# Design review: a minibinder for a bacterial DUF5655 domain-containing protein

The target is a DUF5655 domain-containing protein from bacteria.

Target sequence: MTAGRLTWEYLKKLYVSFGKASVLTDIYKSELKNLTGINNLRITNPFTSLVYTNYLFIKHFPKIMFLKMTNKWKEGSRAVLMHEWRKGKLSAHKELYTALPEMVAHVRNSQWLKNK

Starting binder: SLAEEIERALDAARTLFRAMLRLEPLDSSGPSPEERIEAIVELIRAMNDLDGVIFGDDDTVPVAVVAARLLQ

The predicted pose of the binder on its target:
């Protein structure tokens, strides 16, 4: 395994971690949307995000299979990194699903995000 | 290069971590209106930076619009 390959494996792990963190950042984005009324395509409801993440796995499956069969599912591919991100997000959602109401309440009641 | 990508990703992650730490309670009185807006703007910028590393798009939360609405 080359130094470049070890670096690639590390970057994939970072994207898994970013996917996991997105569960928390989705909560902050959703509460900022509630506070400001701003509609942004990247702000998602944290409670429906699990269903949407599963849909994304199904949606991207044909493309992943195509990239694998054409030898394009490899080091340097953004598609590979995005798959790792989705895996991280799904993993964290499954782990934290029962805690989501408490996490949302914690963010919502923060002294920084409270209604005036 | 991969090394540059990792550096950018780590920088964005560290910035987000700092922004989230700033949202921890400081004392019993809570933040001033100015401190509140500054912390929220910092959080939004950090989230946008990380989204830019990951997704590479410009469809992010507009900082100026959020700041203006928080001042209302």
């Amino acid at each position: 395994m080359t130094a470049g390959r070890l670096t690639w494996e590390y970057l994939k792990k970072l994207y898994v971690s970013f996917g996991k963190a997105s569960v928390l950042t989705d909560i902050y984005k959703s509460e900022l949307k509630n506070l400001t009324g701003i509609n942004n395509l990247r702000i998602t409801n944290p409670f429906t995000s699990l269903v949407y993440t599963n849909y994304l796995f199904i949606k991207h499956f044909p493309k992943i299979m195509f990239l694998k069969m054409t030898n394009k599912w490899k080091e340097g591919s953004r598609a590979v990194l995005m798959h790792e991100w989705r895996k991280g997000k799904l993993s964290a959602h499954k782990e934290l699903y029962t805690a989501l109401p408490e996490m949302v309440a914690h963010v919502r009641n923060s002294q920084w995000l409270k209604n005036k | 290069s991969l090394a540059e990508e990792i550096e950018r990703a780590l920088d964005a992650a560290r910035t987000l971590f700092r922004a989230m730490l700033r949202l921890e309670p400081l004392d019993s009185s809570g933040p001033s209106p100015e401190e509140r807006i500054e912390a929220i703007v910092e959080l939004i910028r950090a989230m946008n930076d990380l989204d830019g590393v990951i997704f590479g798009d410009d469809d992010t939360v507009p900082v100026a619009v959020v700041a203006a609405r928080l001042l209302q």

All structures and binding effects here are computed rather than measured, and may be mistaken.

## 1. M20→L/V53→D

Making M20→L/V53→D in the starting binder, the initial reference, is predicted to impair binding severely. In the reference, M20 on helix 1 rests against target L24 and Y28, and the backbone of V53 on helix 2 hydrogen-bonds to target Y15. The variant cannot be placed reliably, and neither replacement can be blamed alone. Both are dropped.

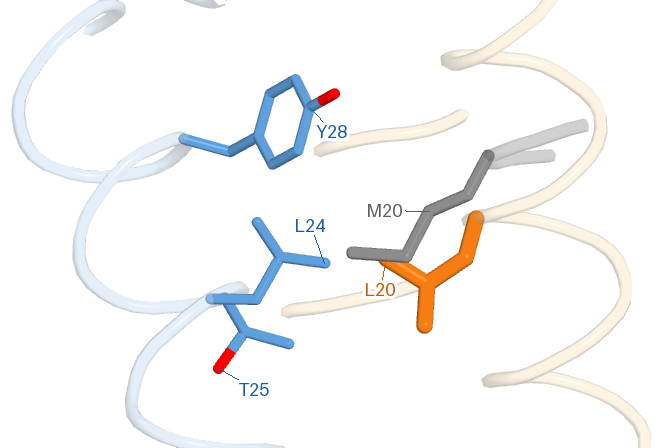
M20→L, with the old side chain gray, the new one orange and target L24, T25 and Y28 blue. In every panel, a dashed line is a polar contact in that particular model; some don't hold up in repeat predictions, and the text doesn't count them.

## 2. A13→I

For A13→I on helix 1, the predicted effect is strongly negative. Both side chains touch target F18, but other contacts shift: binder L16 gains target T25, binder E35 and A39 lose target W112, and binder I40 moves from target L113 to W112. Extra bulk beside the F18 ring may displace the binder, and alanine stays.

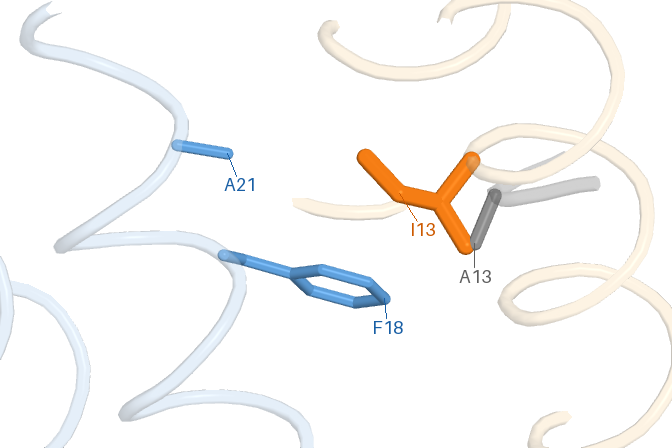
A13→I beside target F18 and A21.

## 3. D27→Q/V66→F

The D27→Q/V66→F variant is expected to be a stronger binder and becomes the reference. On helix 3, V66 meets only target I38, whereas F66 also reaches T36. On helix 1, D27 grazes target Q111 and Q27 makes no consistent contact. Binder D51 loses its salt bridge to target R42. Broader packing by the aromatic ring is a plausible source of the gain, but neither replacement is tested alone.

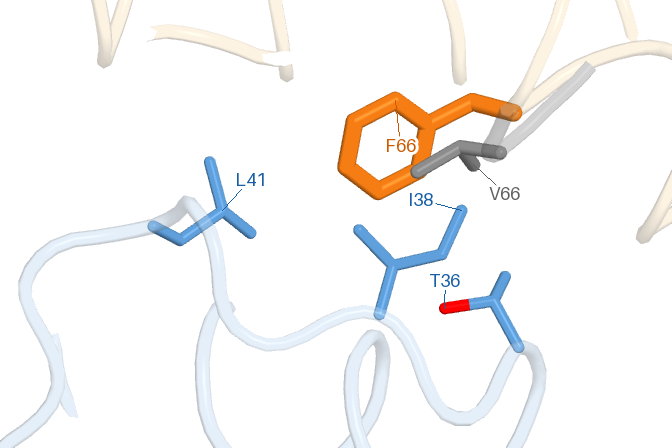
V66→F with target T36, I38 and L41.

## 4. A9→Y/R22→V

With A9→Y/R22→V, both on helix 1, the design is far less likely to bind, by the model. A9 sits against target F18, while R22 only brushes target W112. The variant has no dependable pose and is set aside. Tyrosine could crowd F18, and valine is a poorer helix former than arginine, but their effects cannot be separated.

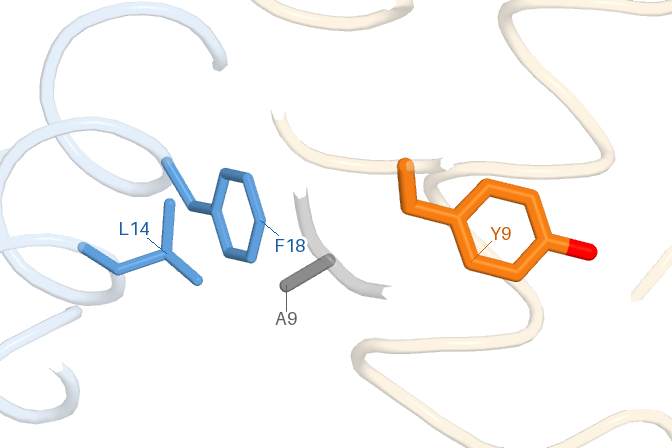
A9→Y near target L14 and F18.

## 5. I54→Q

I54→Q on helix 2 is predicted to be very harmful. The isoleucine nestles among target Y15, F18, M82 and W85, and its backbone hydrogen-bonds to target R78. With glutamine, no convincing complex emerges. A polar amide probably suits this aromatic, nonpolar pocket poorly, and I54 is retained.

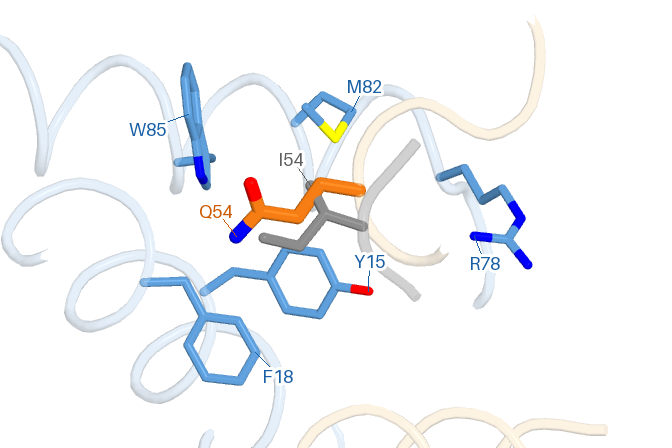
I54→Q among target Y15, F18, R78, M82 and W85.

## 6. D51→N

D51→N on helix 2 has a large negative predicted effect. D51 forms a salt bridge with target K29, while the variant's placement is uncertain. Asparagine keeps roughly the same shape without the charge, which suggests that the charge pairing matters. The reference stands.

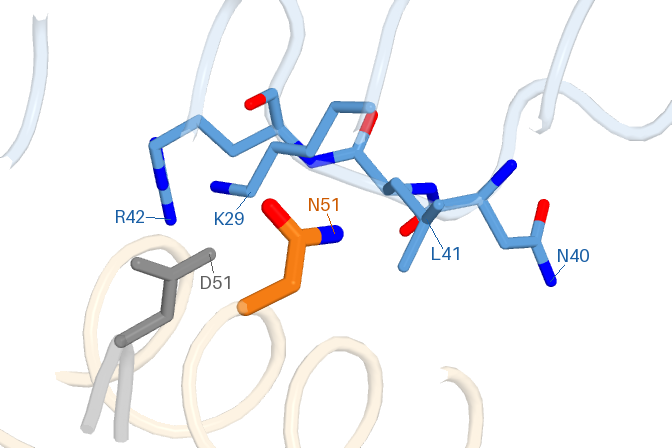
D51→N laid onto the reference pose, with target K29, N40, L41 and R42.

## 7. M20→N/L26→Y

The helix 1 pair M20→N/L26→Y is expected to give a much weaker binder and is not kept. In this reference, M20 contacts target L24, T25 and Y28, and L26 leans on target W112. The variant yields no trustworthy pose. Either a polar group in a largely nonpolar patch or a bulky ring beside W112 could be responsible.

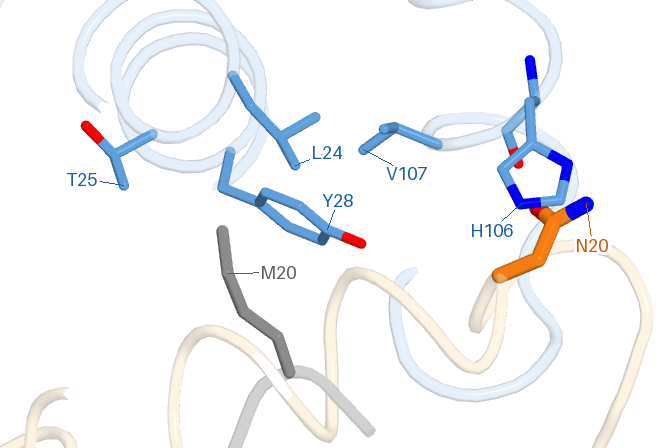
M20→N overlaid on the reference pose, near target L24, T25 and Y28.

## 8. L10→V/L23→F

Together, L10→V/L23→F on helix 1 are predicted to impair binding. V10 keeps leucine's contact with target L14, and F23 keeps target Y28 and W112 while adding L113. These contacts do not explain the decline, but show that touching more of the target need not help. Both leucines stay.

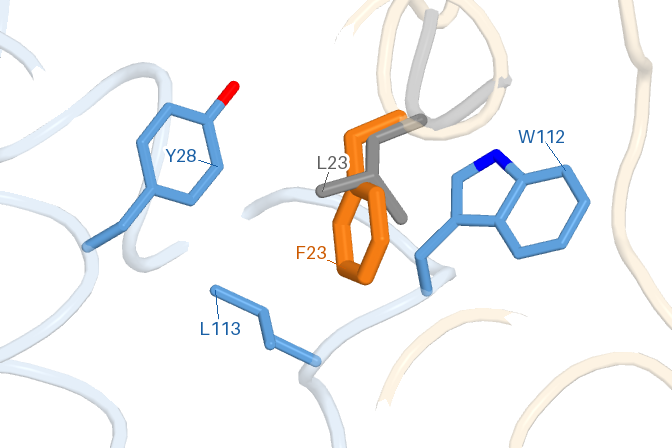
L23→F with target Y28, W112 and L113.

## 9. I54→Y

I54→Y makes the design much less likely to bind, by the model. The packing of I54 against target Y15, F18, M82 and W85 gives way to an unreliable pose. Although the pocket is lined with aromatics, it may have no room for another ring or its hydroxyl. The replacement is discarded.

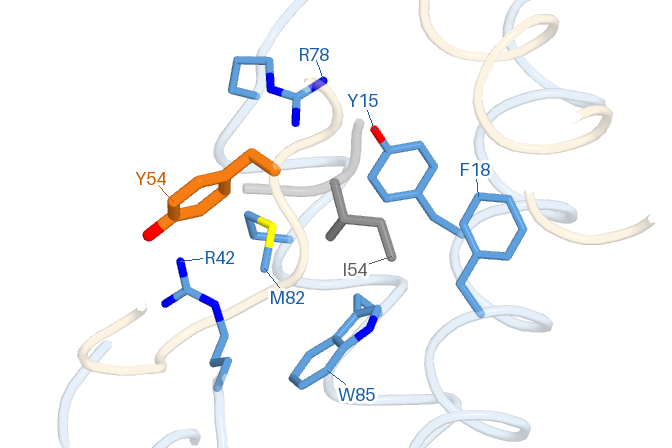
I54→Y laid onto the reference pose, among target Y15, F18, M82 and W85.

## 10. L70→P

L70→P on helix 3 is predicted to be harmful and is dropped. Leucine touches target T36, whereas proline finds no steady partner. Binder F66 also loses T36, and target R42 loses both its packing with binder F55 and its salt bridge with binder D57. Proline may distort the end of the helix and unsettle nearby contacts.

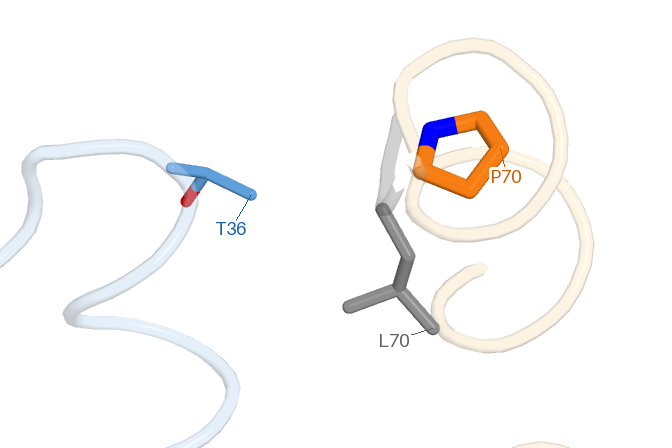
L70→P next to target T36.

## 11. L43→P/I54→L

For L43→P/I54→L, both on helix 2, the predicted effect is sharply negative. L43 lies against target Y28 and I54 occupies the target's aromatic pocket, but the variant cannot be positioned with confidence. Proline within a helix is a likely culprit, though leucine may also fit the pocket poorly. Neither is carried forward.

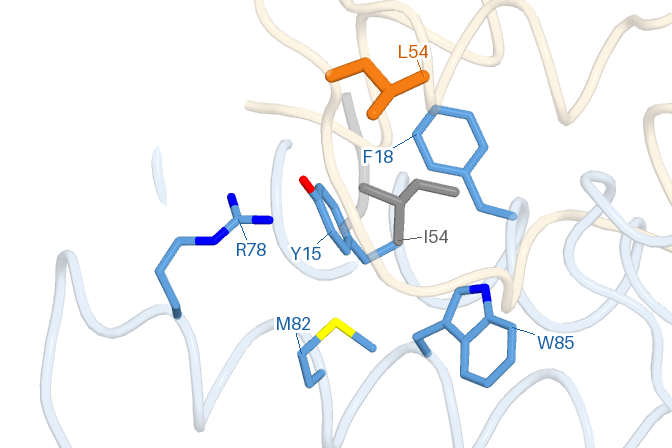
I54→L superimposed on the reference pose, with target Y15, F18, M82 and W85.

## 12. F55→V

With F55→V on helix 2, the design is expected to be a weaker binder. F55 covers target R42, M82 and W85, while valine only skims target R78. The salt bridge from binder D57 to target R42 also disappears. Valine seems too short to span this surface, and phenylalanine remains.

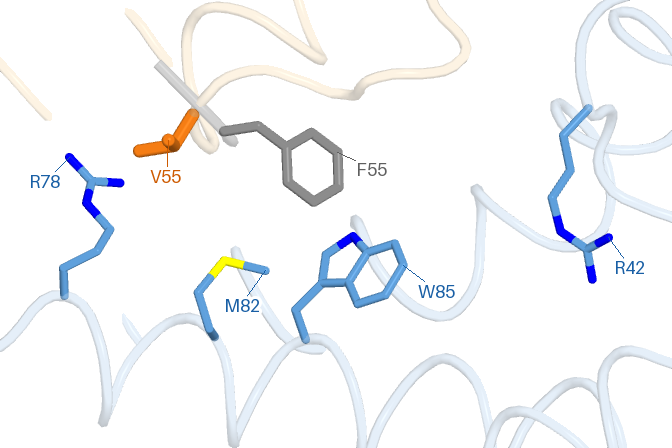
F55→V with target R42, R78, M82 and W85.

## 13. D51→E

D51→E is predicted to impair binding, though less than asparagine does. Both acids form a salt bridge with target K29, so that contact alone does not explain the loss. The two variants suggest that charge matters most and that the shorter acid fits better. D51 is kept.

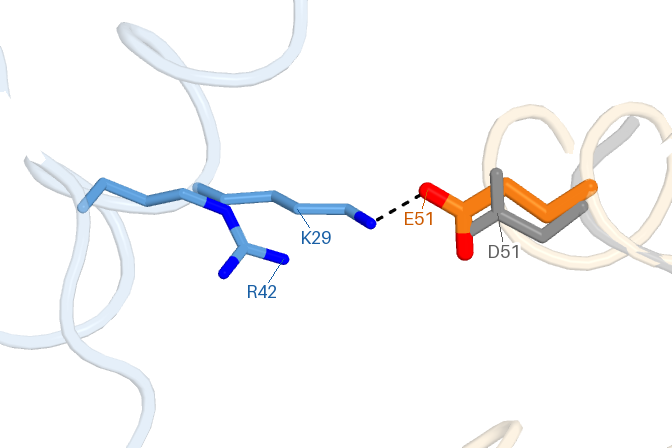
D51→E near target K29 and R42.

## 14. E35→A/M47→L

E35→A/M47→L on helix 2 is predicted to be harmless, with no clear benefit. Binder position 35 grazes target W112 either way. L47 keeps methionine's contact with target K29 and adds T25, while binder L43 trades target Y28 for L32. Both positions appear to have some latitude, and the reference is unchanged.

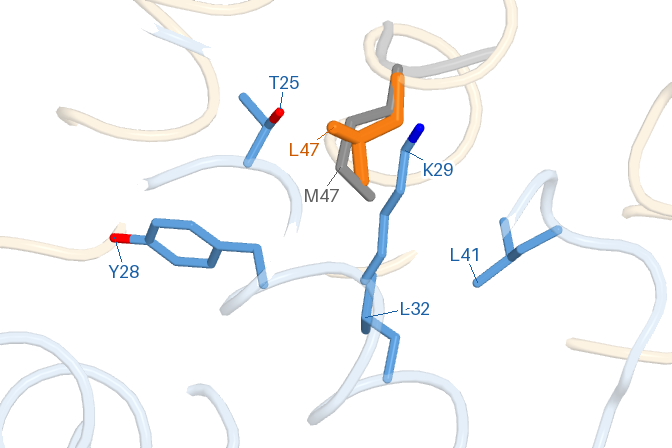
M47→L beside target T25, Y28, K29 and L32.

## 15. I40→V

Shortening a helix 2 side chain with I40→V has a negative predicted effect. I40 presses against target L113, whereas valine makes only glancing contact with target L32, W112 and L113. The backbone of binder V53 also loses a hydrogen bond to target R78. Isoleucine's extra carbon probably supplies useful reach, and it stays.

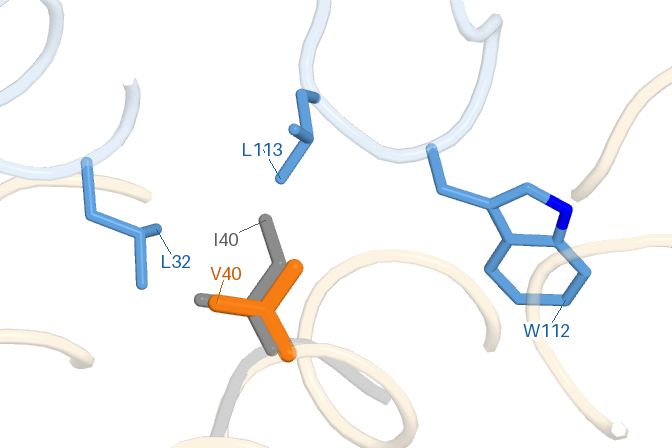
I40→V with target L32, W112 and L113.

## 16. M20→I

M20→I on helix 1 is predicted to improve binding and gives the new reference. Methionine touches target L24, T25 and Y28, while isoleucine keeps only Y28, so the contacts do not account for the gain. A compact, less flexible nonpolar side chain may settle more readily here. Leucine, tried only alongside V53→D, offers no clean comparison.

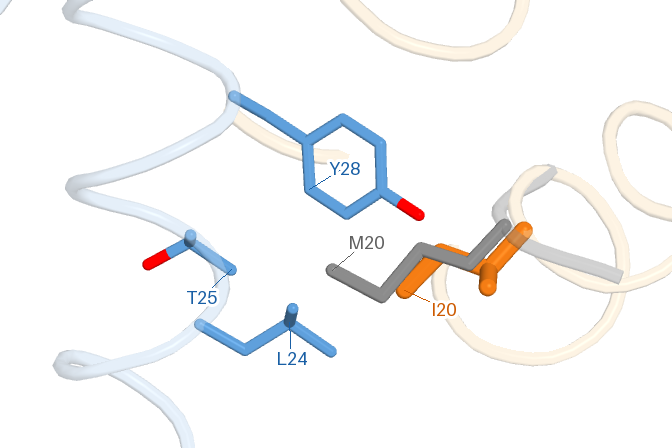
M20→I with target L24, T25 and Y28.

## What this target wants from a binder

The best design overall carries M20→I/D27→Q/V66→F and is expected to bind more strongly than the start, with a confidently modelled interface.

Final sequence: SLAEEIERALDAARTLFRAILRLEPLQSSGPSPEERIEAIVELIRAMNDLDGVIFGDDDTVPVAVFAARLLQ

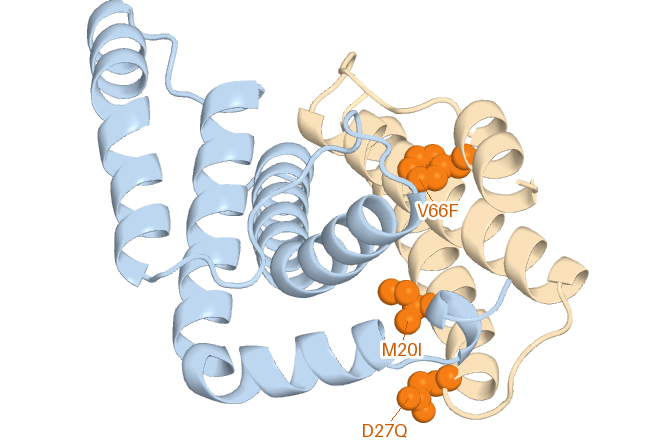
The final complex, with the target pale blue, the binder pale orange and side chains that differ from the start as orange spheres.

The predictions favor closely fitted nonpolar side chains, supported by a charge pair. On helix 2, they favor I54 in the pocket of target Y15, F18, M82 and W85, the large F55 ring against target R42, M82 and W85, and the short acid D51 opposite target K29. Position 40 benefits from isoleucine's reach toward target W112 and L113.

On helix 1, they favor a small A13 against target F18, probably a small A9 too, and I20 against target Y28, with L23 and L26 retained beside target W112. On helix 3, F66 covers target T36, I38 and L41, though its benefit is seen only together with Q27.

The predictions argue against added bulk at binder position 13, glutamine or tyrosine at 54, a neutral or longer residue at 51, shorter side chains at 40 and 55, and proline in the contacting helices.